# Antibody swaps against a DUF4242 domain-containing protein

The target is a DUF4242 domain-containing protein, and the sequence used may be just one of its domains. The binding site is largely helical, with contributions from strands and loops. The binder is an antibody Fv, numbered sequentially along each chain.

Target sequence: MPHVLAKLKNVPLETIKAILEKDKAFHASQGMYLEYLWQNADDENEVQFLFKIDNLDKTKALIHKLHTDALVQDLNANLPEMTYLK

Starting design: VH: EVQLVESGGGLVKPGGSLKLSCAASGFTLRSFWNSWVRQSPEKRLEWVAEVLPDRDYKYYPDTLTGRFTISRDNAKNTLYLEMTSLRSEDTAMYYCASRSPGVDYWGQGTLVTVSA VL: DIVMTQSPSSLAVSVGEKVTMSCRSSQSLYNVFSLINSLAWFQQKPGQSPKMLIYWGSNRASGVPDRFTGSGSGTDFTLTISSVQAEDLAVYYCKQNLASYTFGGGTKLEIK

This is the structural model for those sequences.
Amino acid sequence: MPHVLAKLKNVPLETIKAILEKDKAFHASQGMYLEYLWQNADDENEVQFLFKIDNLDKTKALIHKLHTDALVQDLNANLPEMTYLK
Amino acid sequence: EVQLVESGGGLVKPGGSLKLSCAASGFTLRSFWNSWVRQSPEKRLEWVAEVLPDRDYKYYPDTLTGRFTISRDNAKNTLYLEMTSLRSEDTAMYYCASRSPGVDYWGQGTLVTVSA
Amino acid sequence: DIVMTQSPSSLAVSVGEKVTMSCRSSQSLYNVFSLINSLAWFQQKPGQSPKMLIYWGSNRASGVPDRFTGSGSGTDFTLTISSVQAEDLAVYYCKQNLASYTFGGGTKLEIK
Repeated sequence: MPHVLAKLKNVPLETIKAILEKDKAFHASQGMYLEYLWQNADDENEVQFLFKIDNLDKTKALIHKLHTDALVQDLNANLPEMTYLK
Repeated sequence: EVQLVESGGGLVKPGGSLKLSCAASGFTLRSFWNSWVRQSPEKRLEWVAEVLPDRDYKYYPDTLTGRFTISRDNAKNTLYLEMTSLRSEDTAMYYCASRSPGVDYWGQGTLVTVSA
Repeated sequence: DIVMTQSPSSLAVSVGEKVTMSCRSSQSLYNVFSLINSLAWFQQKPGQSPKMLIYWGSNRASGVPDRFTGSGSGTDFTLTISSVQAEDLAVYYCKQNLASYTFGGGTKLEIK
């Protein structure tokens, strides 16, 4: 069962929680289903969140497209570090 | 000095195939986000394919997957769009476009007409 | 698919007037993987290819005059031209970059 773990720094937990709740339908349409959201116990401005995913290659392609689109416009964009698990 | 020049458009019967080319000069395609965008006779814009600069990742809308293939020949500095199983609704002006930080280059387009 | 709805479909104004046009998406374009609004505005002058004006909802692309302003977030976005010039005669399109890129139907701007 493939999964993807996102680690995002310099963000408040409540902001990310609100976005993840709002985007639930979009993520589902892309075959992504949020399972856990954590705050780093040693850094309150780091969050990690885990998605169960239907298709590893499709999710890699989507995330890569979103990240490079942001970086094309701003090399300093604050993007989550992604870890793909299978 | 910077140019994107599309070619290979024309009249094709339904079910046919066509390969479009986009020759780039004044910059190197490999370093850019490269795409094809089409515009129907009704002026509707539709993205049809994209290839990214750093991993050769390719993206297509679900409705076109399996029929259209984007590719890039870095030695020739040329972007391609191979289209198969063409339908009348594929009739459009096809543009190639290239993006990088601070850059938005477009070609002039090449016309594809699909009719019996 | 994310549906992009633009209004009005067309309008005509005199040089120097202020113009606003809207773009609404069927879902929020703010995304957790880039923390930006995945919305761009394009200008297409007669006989020309499209040209990017605005990215991420409000950032002007290089070389775009500052009379062009993008605003809004989430589902509702606006393009404003503060003082229209003759060369602004074009069709303006919004485009979402969140998933399977889609364009709005365009707003045609005519100059009286």

All structures and outcomes here are computed predictions, and none has been measured in a laboratory. Each candidate is built on the best design so far and compared with it.

## The CDR3 loops and their neighbours

The first candidate pairs heavy-chain P101R with light-chain Y30F and comes out ahead in the prediction. Proline rests against target V72, whereas arginine makes a backbone-to-backbone hydrogen bond with it and reaches Q73 and L75. Unlike proline, arginine has a backbone NH to offer, which may help. Light-chain F30 keeps the tyrosine's contact with target I19, and light-chain V32 gains a backbone hydrogen bond to target D23. Neither swap can be credited alone, and both are carried forward.

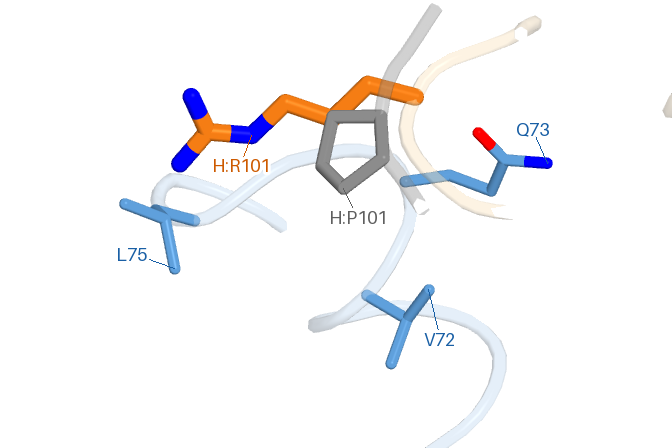
Heavy-chain P101R beside target V72, Q73 and L75, with the old side chain in gray (overlaid on the new pose), the new one in orange and target residues in blue. The close-ups each come from a single predicted structure, whose polar contacts are dashed; the discussion ignores those that don't recur across predictions.

Light-chain L98P comes out behind and is dropped. Leucine lies against target F26, while proline instead meets K65, L66 and D69, forming a backbone hydrogen bond to K65. The light-chain V32 bond to target D23 also disappears. The new contacts apparently do not repay these losses.

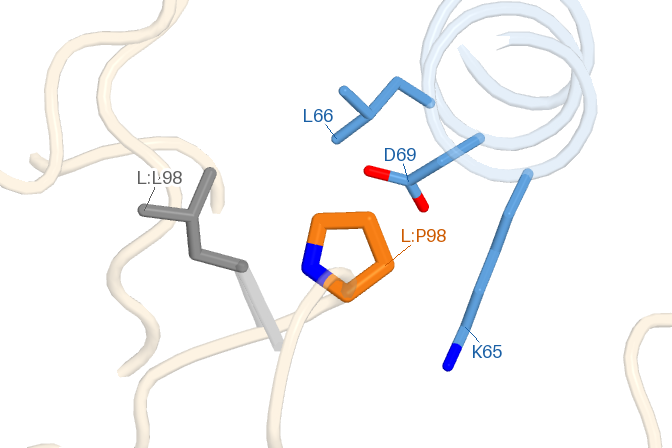
Light-chain L98P with target K65, L66 and D69, the old binder overlaid on the new pose.

With heavy-chain R101K and G102F, the prediction puts the candidate far behind. Lysine still hydrogen-bonds to the backbone of target V72 but gives up Q73 and L75. Phenylalanine loses the glycine's backbone hydrogen bond to Q73 and finds no lasting contact. The loop may have little room for a ring here, and neither swap is kept.

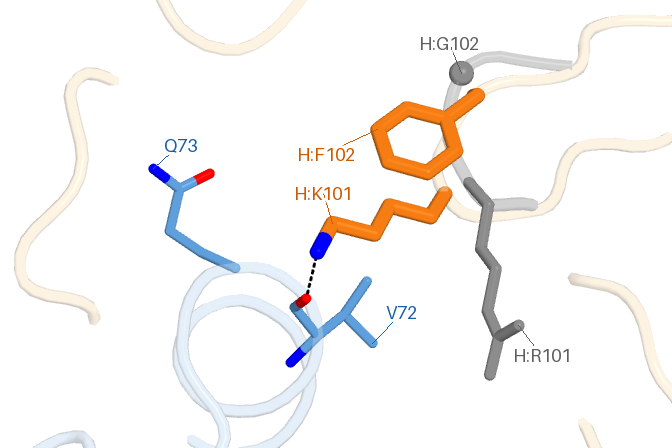
Heavy-chain R101K and G102F near target V72 and Q73, the old binder overlaid on the new pose.

Heavy-chain E50A together with light-chain L98G also falls far behind. Alanine cannot form the glutamate's salt bridge with target K65. Glycine, like proline before it, trades target F26 for a backbone hydrogen bond to K65. Losing either the charge pair or the hydrophobic contact could be costly, and both swaps are discarded.

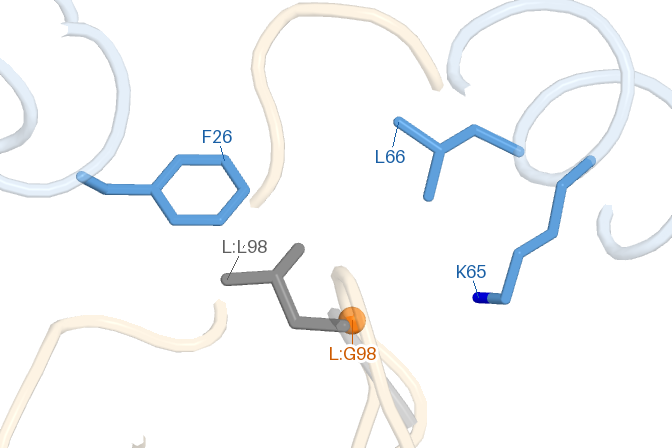
Light-chain L98G with target F26, K65 and L66.

## CDR-L1 and the heavy-chain loops

A candidate carrying heavy-chain Y57N and light-chain F33T lands far behind in the prediction. Beforehand, the tyrosine lies against target H64. The phenylalanine sits in a hydrophobic pocket of target M32, F51, I63, L66 and M82, with its backbone hydrogen-bonded to H67. Small polar residues plausibly cannot replace these rings, but the model finds no reliable pose to show what changes.

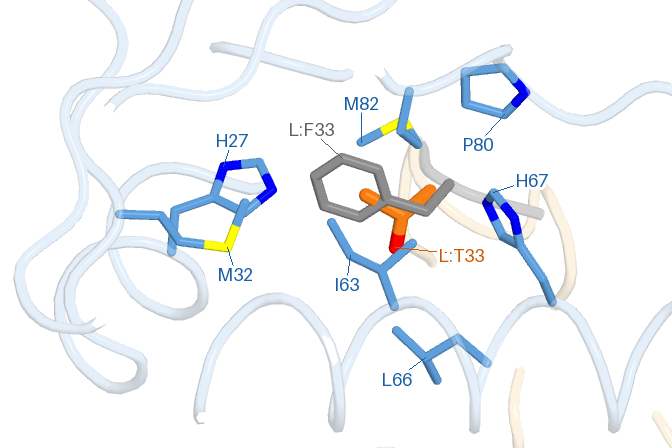
Light-chain F33T amid target H27, M32, I63, L66, H67, P80 and M82.

Heavy-chain R101K, this time with G102S, comes out behind. Lysine retains only a contact with target V72, serine loses the bond to Q73, and the salt bridge from heavy-chain R99 to target D69 breaks. The deficit is smaller than with R101K and G102F, suggesting that bulk at position 102 adds a penalty. Arginine and glycine stay.

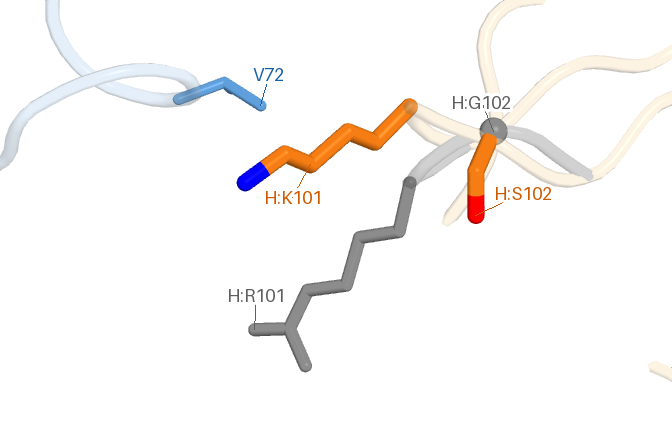
Heavy-chain R101K and G102S beside target V72, the old binder overlaid on the new pose.

Combining heavy-chain R99S and R101I leaves the candidate far behind. Serine is short and uncharged, so the salt bridge with target D69 is gone. Isoleucine touches V72 but lacks the arginine's backbone bond and its reach to Q73 and L75. The loop probably depends on such polar links, though the two losses cannot be weighed separately.

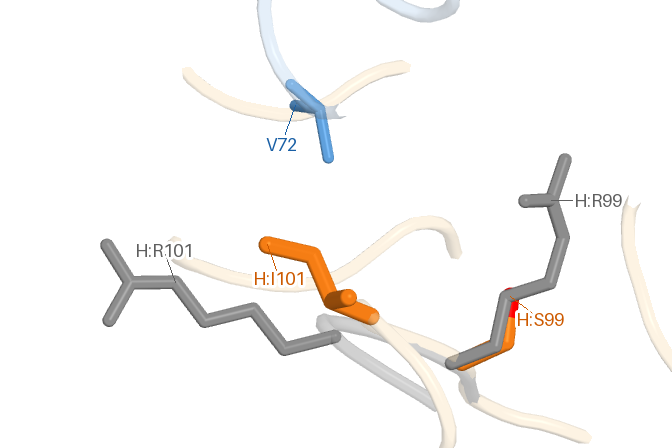
Heavy-chain R99S and R101I with target V72, the old binder overlaid on the new pose.

The prediction places light-chain L35W behind as well. Leucine nestles against target L8, but the larger tryptophan meets I19 instead. Heavy-chain W33 loses target K65 and D69, and heavy-chain L52 loses T68, despite gains elsewhere on that chain. The indole may be shifting the whole binder, and the swap is not retained.

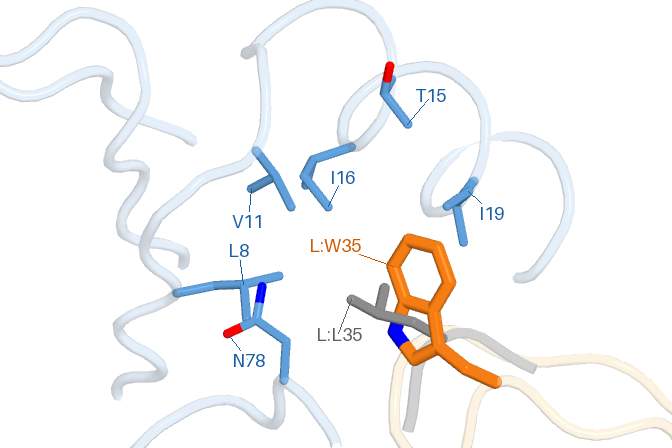
Light-chain L35W among target L8, V11, I16, I19 and N78.

## The helix around target T68 and the adjoining pocket

Heavy-chain W33L comes out ahead in the prediction. Tryptophan spans target K65, T68 and D69, while leucine sits against D69 and V72. Heavy-chain D54 also picks up a hydrogen bond to target H64. A smaller hydrophobic side chain may let the heavy chain settle more comfortably on this helix. W33L joins the best design so far.

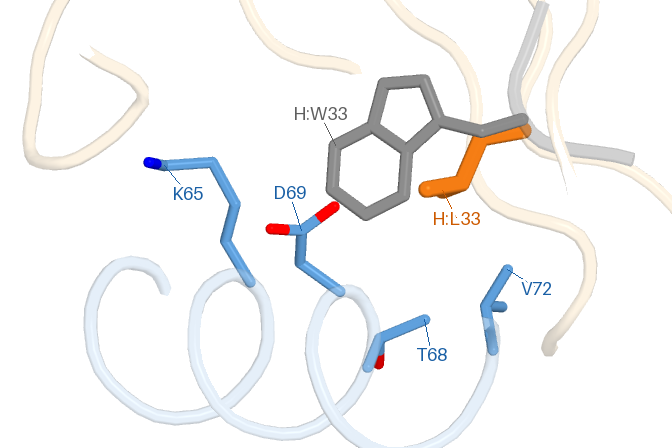
Heavy-chain W33L alongside target K65, T68, D69 and V72.

Next, heavy-chain D54G with light-chain F33I finishes behind. Glycine forfeits the hydrogen bond to target H64. Isoleucine keeps target M32, I63, L66 and the backbone bond to H67, but misses H27, F51 and M82, which the phenylalanine touches. An underfilled pocket is a likely contributor, although D54G may share the cost.

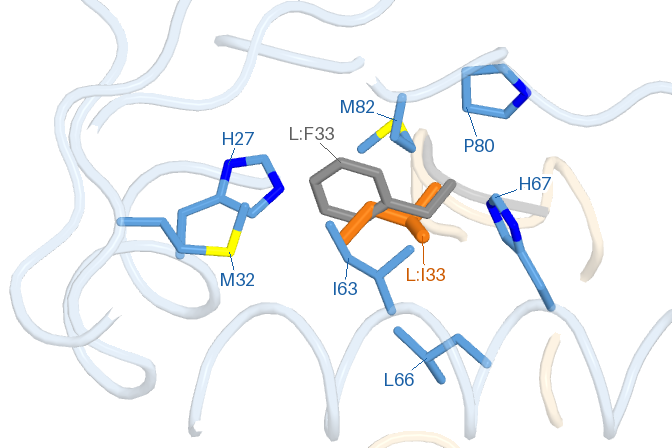
Light-chain F33I amid target H27, M32, I63, L66, H67, P80 and M82.

For heavy-chain L52W plus light-chain F33Y, the prediction is far behind the best design so far. Leucine previously contacts target T68 and phenylalanine fills the pocket, but no trustworthy pose emerges after the swaps. Tryptophan could crowd the helix, or the tyrosine hydroxyl could be poorly suited to the hydrophobic pocket.

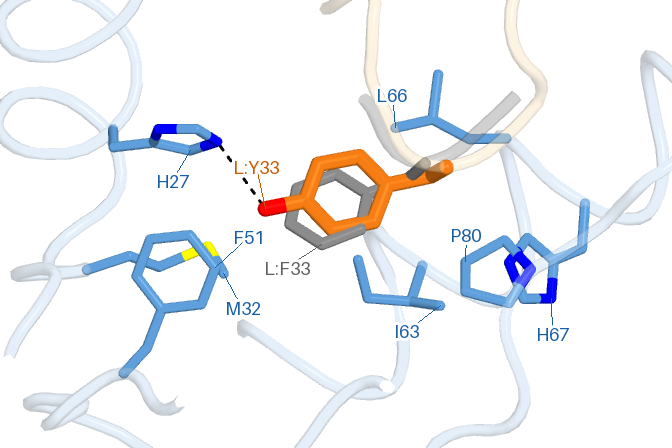
Light-chain F33Y surrounded by target H27, M32, F51, I63, L66, H67 and P80.

Heavy-chain L52E comes out about level. Glutamate preserves the contact with target T68 and adds hydrogen bonds to H64 and T68. Meanwhile, hydrogen bonds vanish between heavy-chain D54 and target H64, heavy-chain Y59 and target A61, and light-chain L98 and target K65. Gains and losses seem to cancel, so leucine remains.

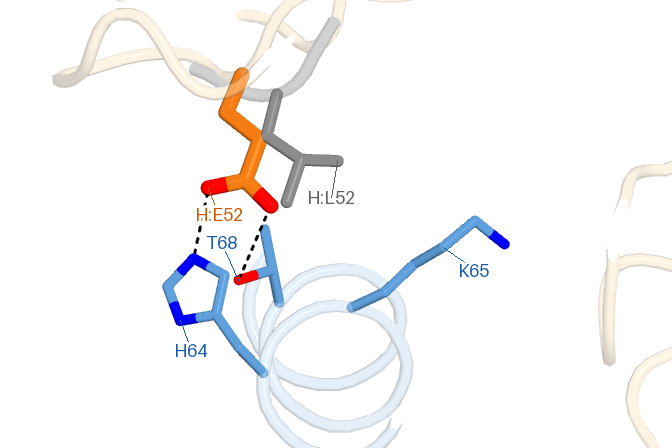
Heavy-chain L52E next to target H64, K65 and T68.

Heavy-chain L52R and light-chain L35A together come out far behind. The original leucines touch target T68 and L8, respectively, and the new pose is too uncertain to interpret. Arginine might be unwelcome near target H64 and K65, and alanine might be too short to reach L8. Neither swap is carried forward.

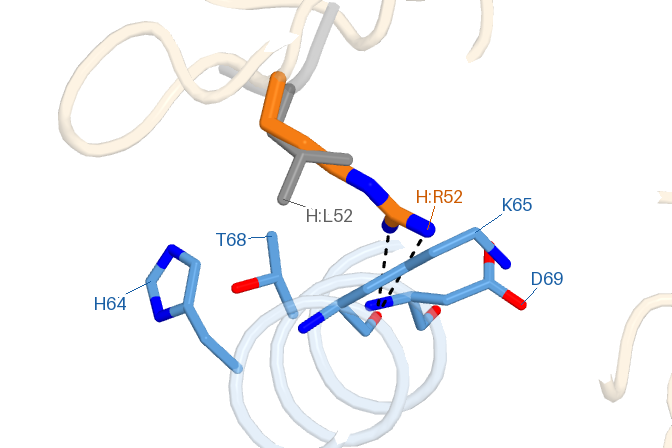
Heavy-chain L52R with target H64, K65, T68 and D69.

## CDR-L3 beside target F26

Light-chain A99E leaves the prediction essentially unchanged. Alanine rests on target F26, whereas glutamate only grazes F26 and Q30, and the heavy-chain D54 bond to target H64 is lost. A carboxylate seems to offer little to this aromatic surface, and the swap is not adopted.

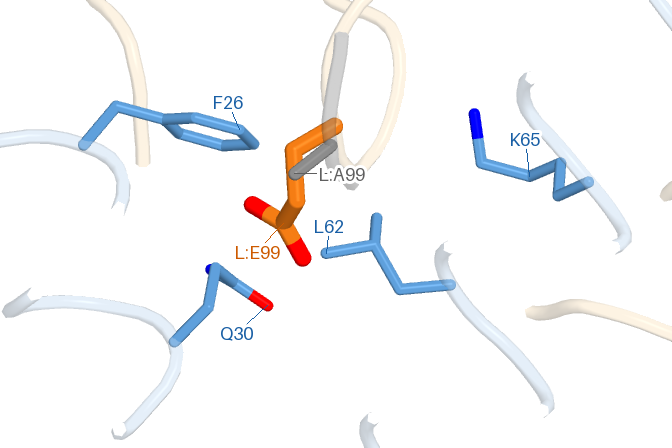
Light-chain A99E near target F26, Q30, L62 and K65.

Light-chain A99L comes out ahead and is kept. Leucine maintains the alanine's contact with target F26 and extends to Q30, while light-chain Y101 gains a hydrogen bond to target K65. Hydrogen bonds from heavy-chain D54 and from the backbones of light-chain V32 and L98 are lost. Since glutamate gives no gain, hydrophobic character probably matters more here than length alone.

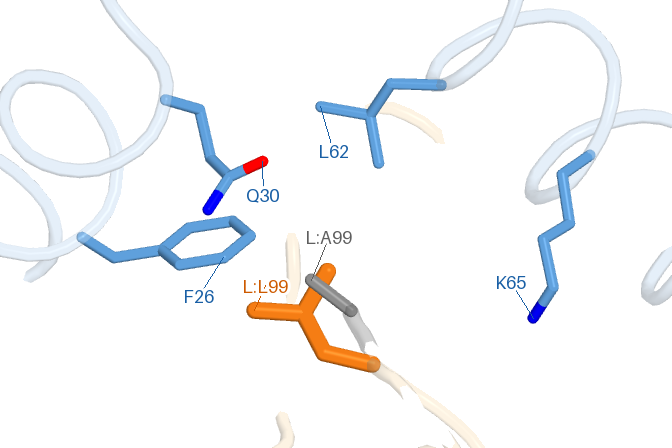
Light-chain A99L near target F26, Q30, L62 and K65.

## The interface as a whole

The best design overall carries heavy-chain W33L and P101R with light-chain Y30F and A99L. It comes out far ahead of the start in the prediction, and its interface is modelled with confidence.

Final design: VH: EVQLVESGGGLVKPGGSLKLSCAASGFTLRSFLNSWVRQSPEKRLEWVAEVLPDRDYKYYPDTLTGRFTISRDNAKNTLYLEMTSLRSEDTAMYYCASRSRGVDYWGQGTLVTVSA VL: DIVMTQSPSSLAVSVGEKVTMSCRSSQSLFNVFSLINSLAWFQQKPGQSPKMLIYWGSNRASGVPDRFTGSGSGTDFTLTISSVQAEDLAVYYCKQNLLSYTFGGGTKLEIK

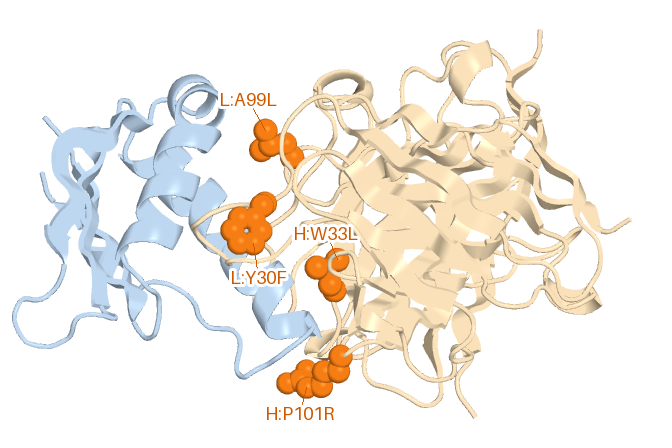
The final complex, with the target in pale blue, the binder in pale orange and side chains that differ from the start as orange spheres.

On the light chain, the predictions favor hydrophobic side chains of matched size. F33 fills the pocket around target M32, F51 and I63, flanked by F30 on target I19, V32 on I16, L20 and F49, and L35 on L8. Leucines at 98 and 99 cover target F26, and W56 lies over A70, Q73 and D74.

On the heavy chain, they favor leucine over tryptophan at 33 and arginine at 99 to pair with target D69. R101 followed by G102 supplies backbone hydrogen bonds to target V72 and Q73. Position 52 accepts leucine or glutamate against target T68.

The predictions argue against tryptophan at light-chain 35, proline at light-chain 98 and bulk at heavy-chain 102. On the evidence of paired swaps only, they also discourage replacing light-chain F33 or heavy-chain E50, Y57, R99 and R101, or placing tryptophan or arginine at heavy-chain 52. Extra hydrogen bonds alone do not reliably put a candidate ahead.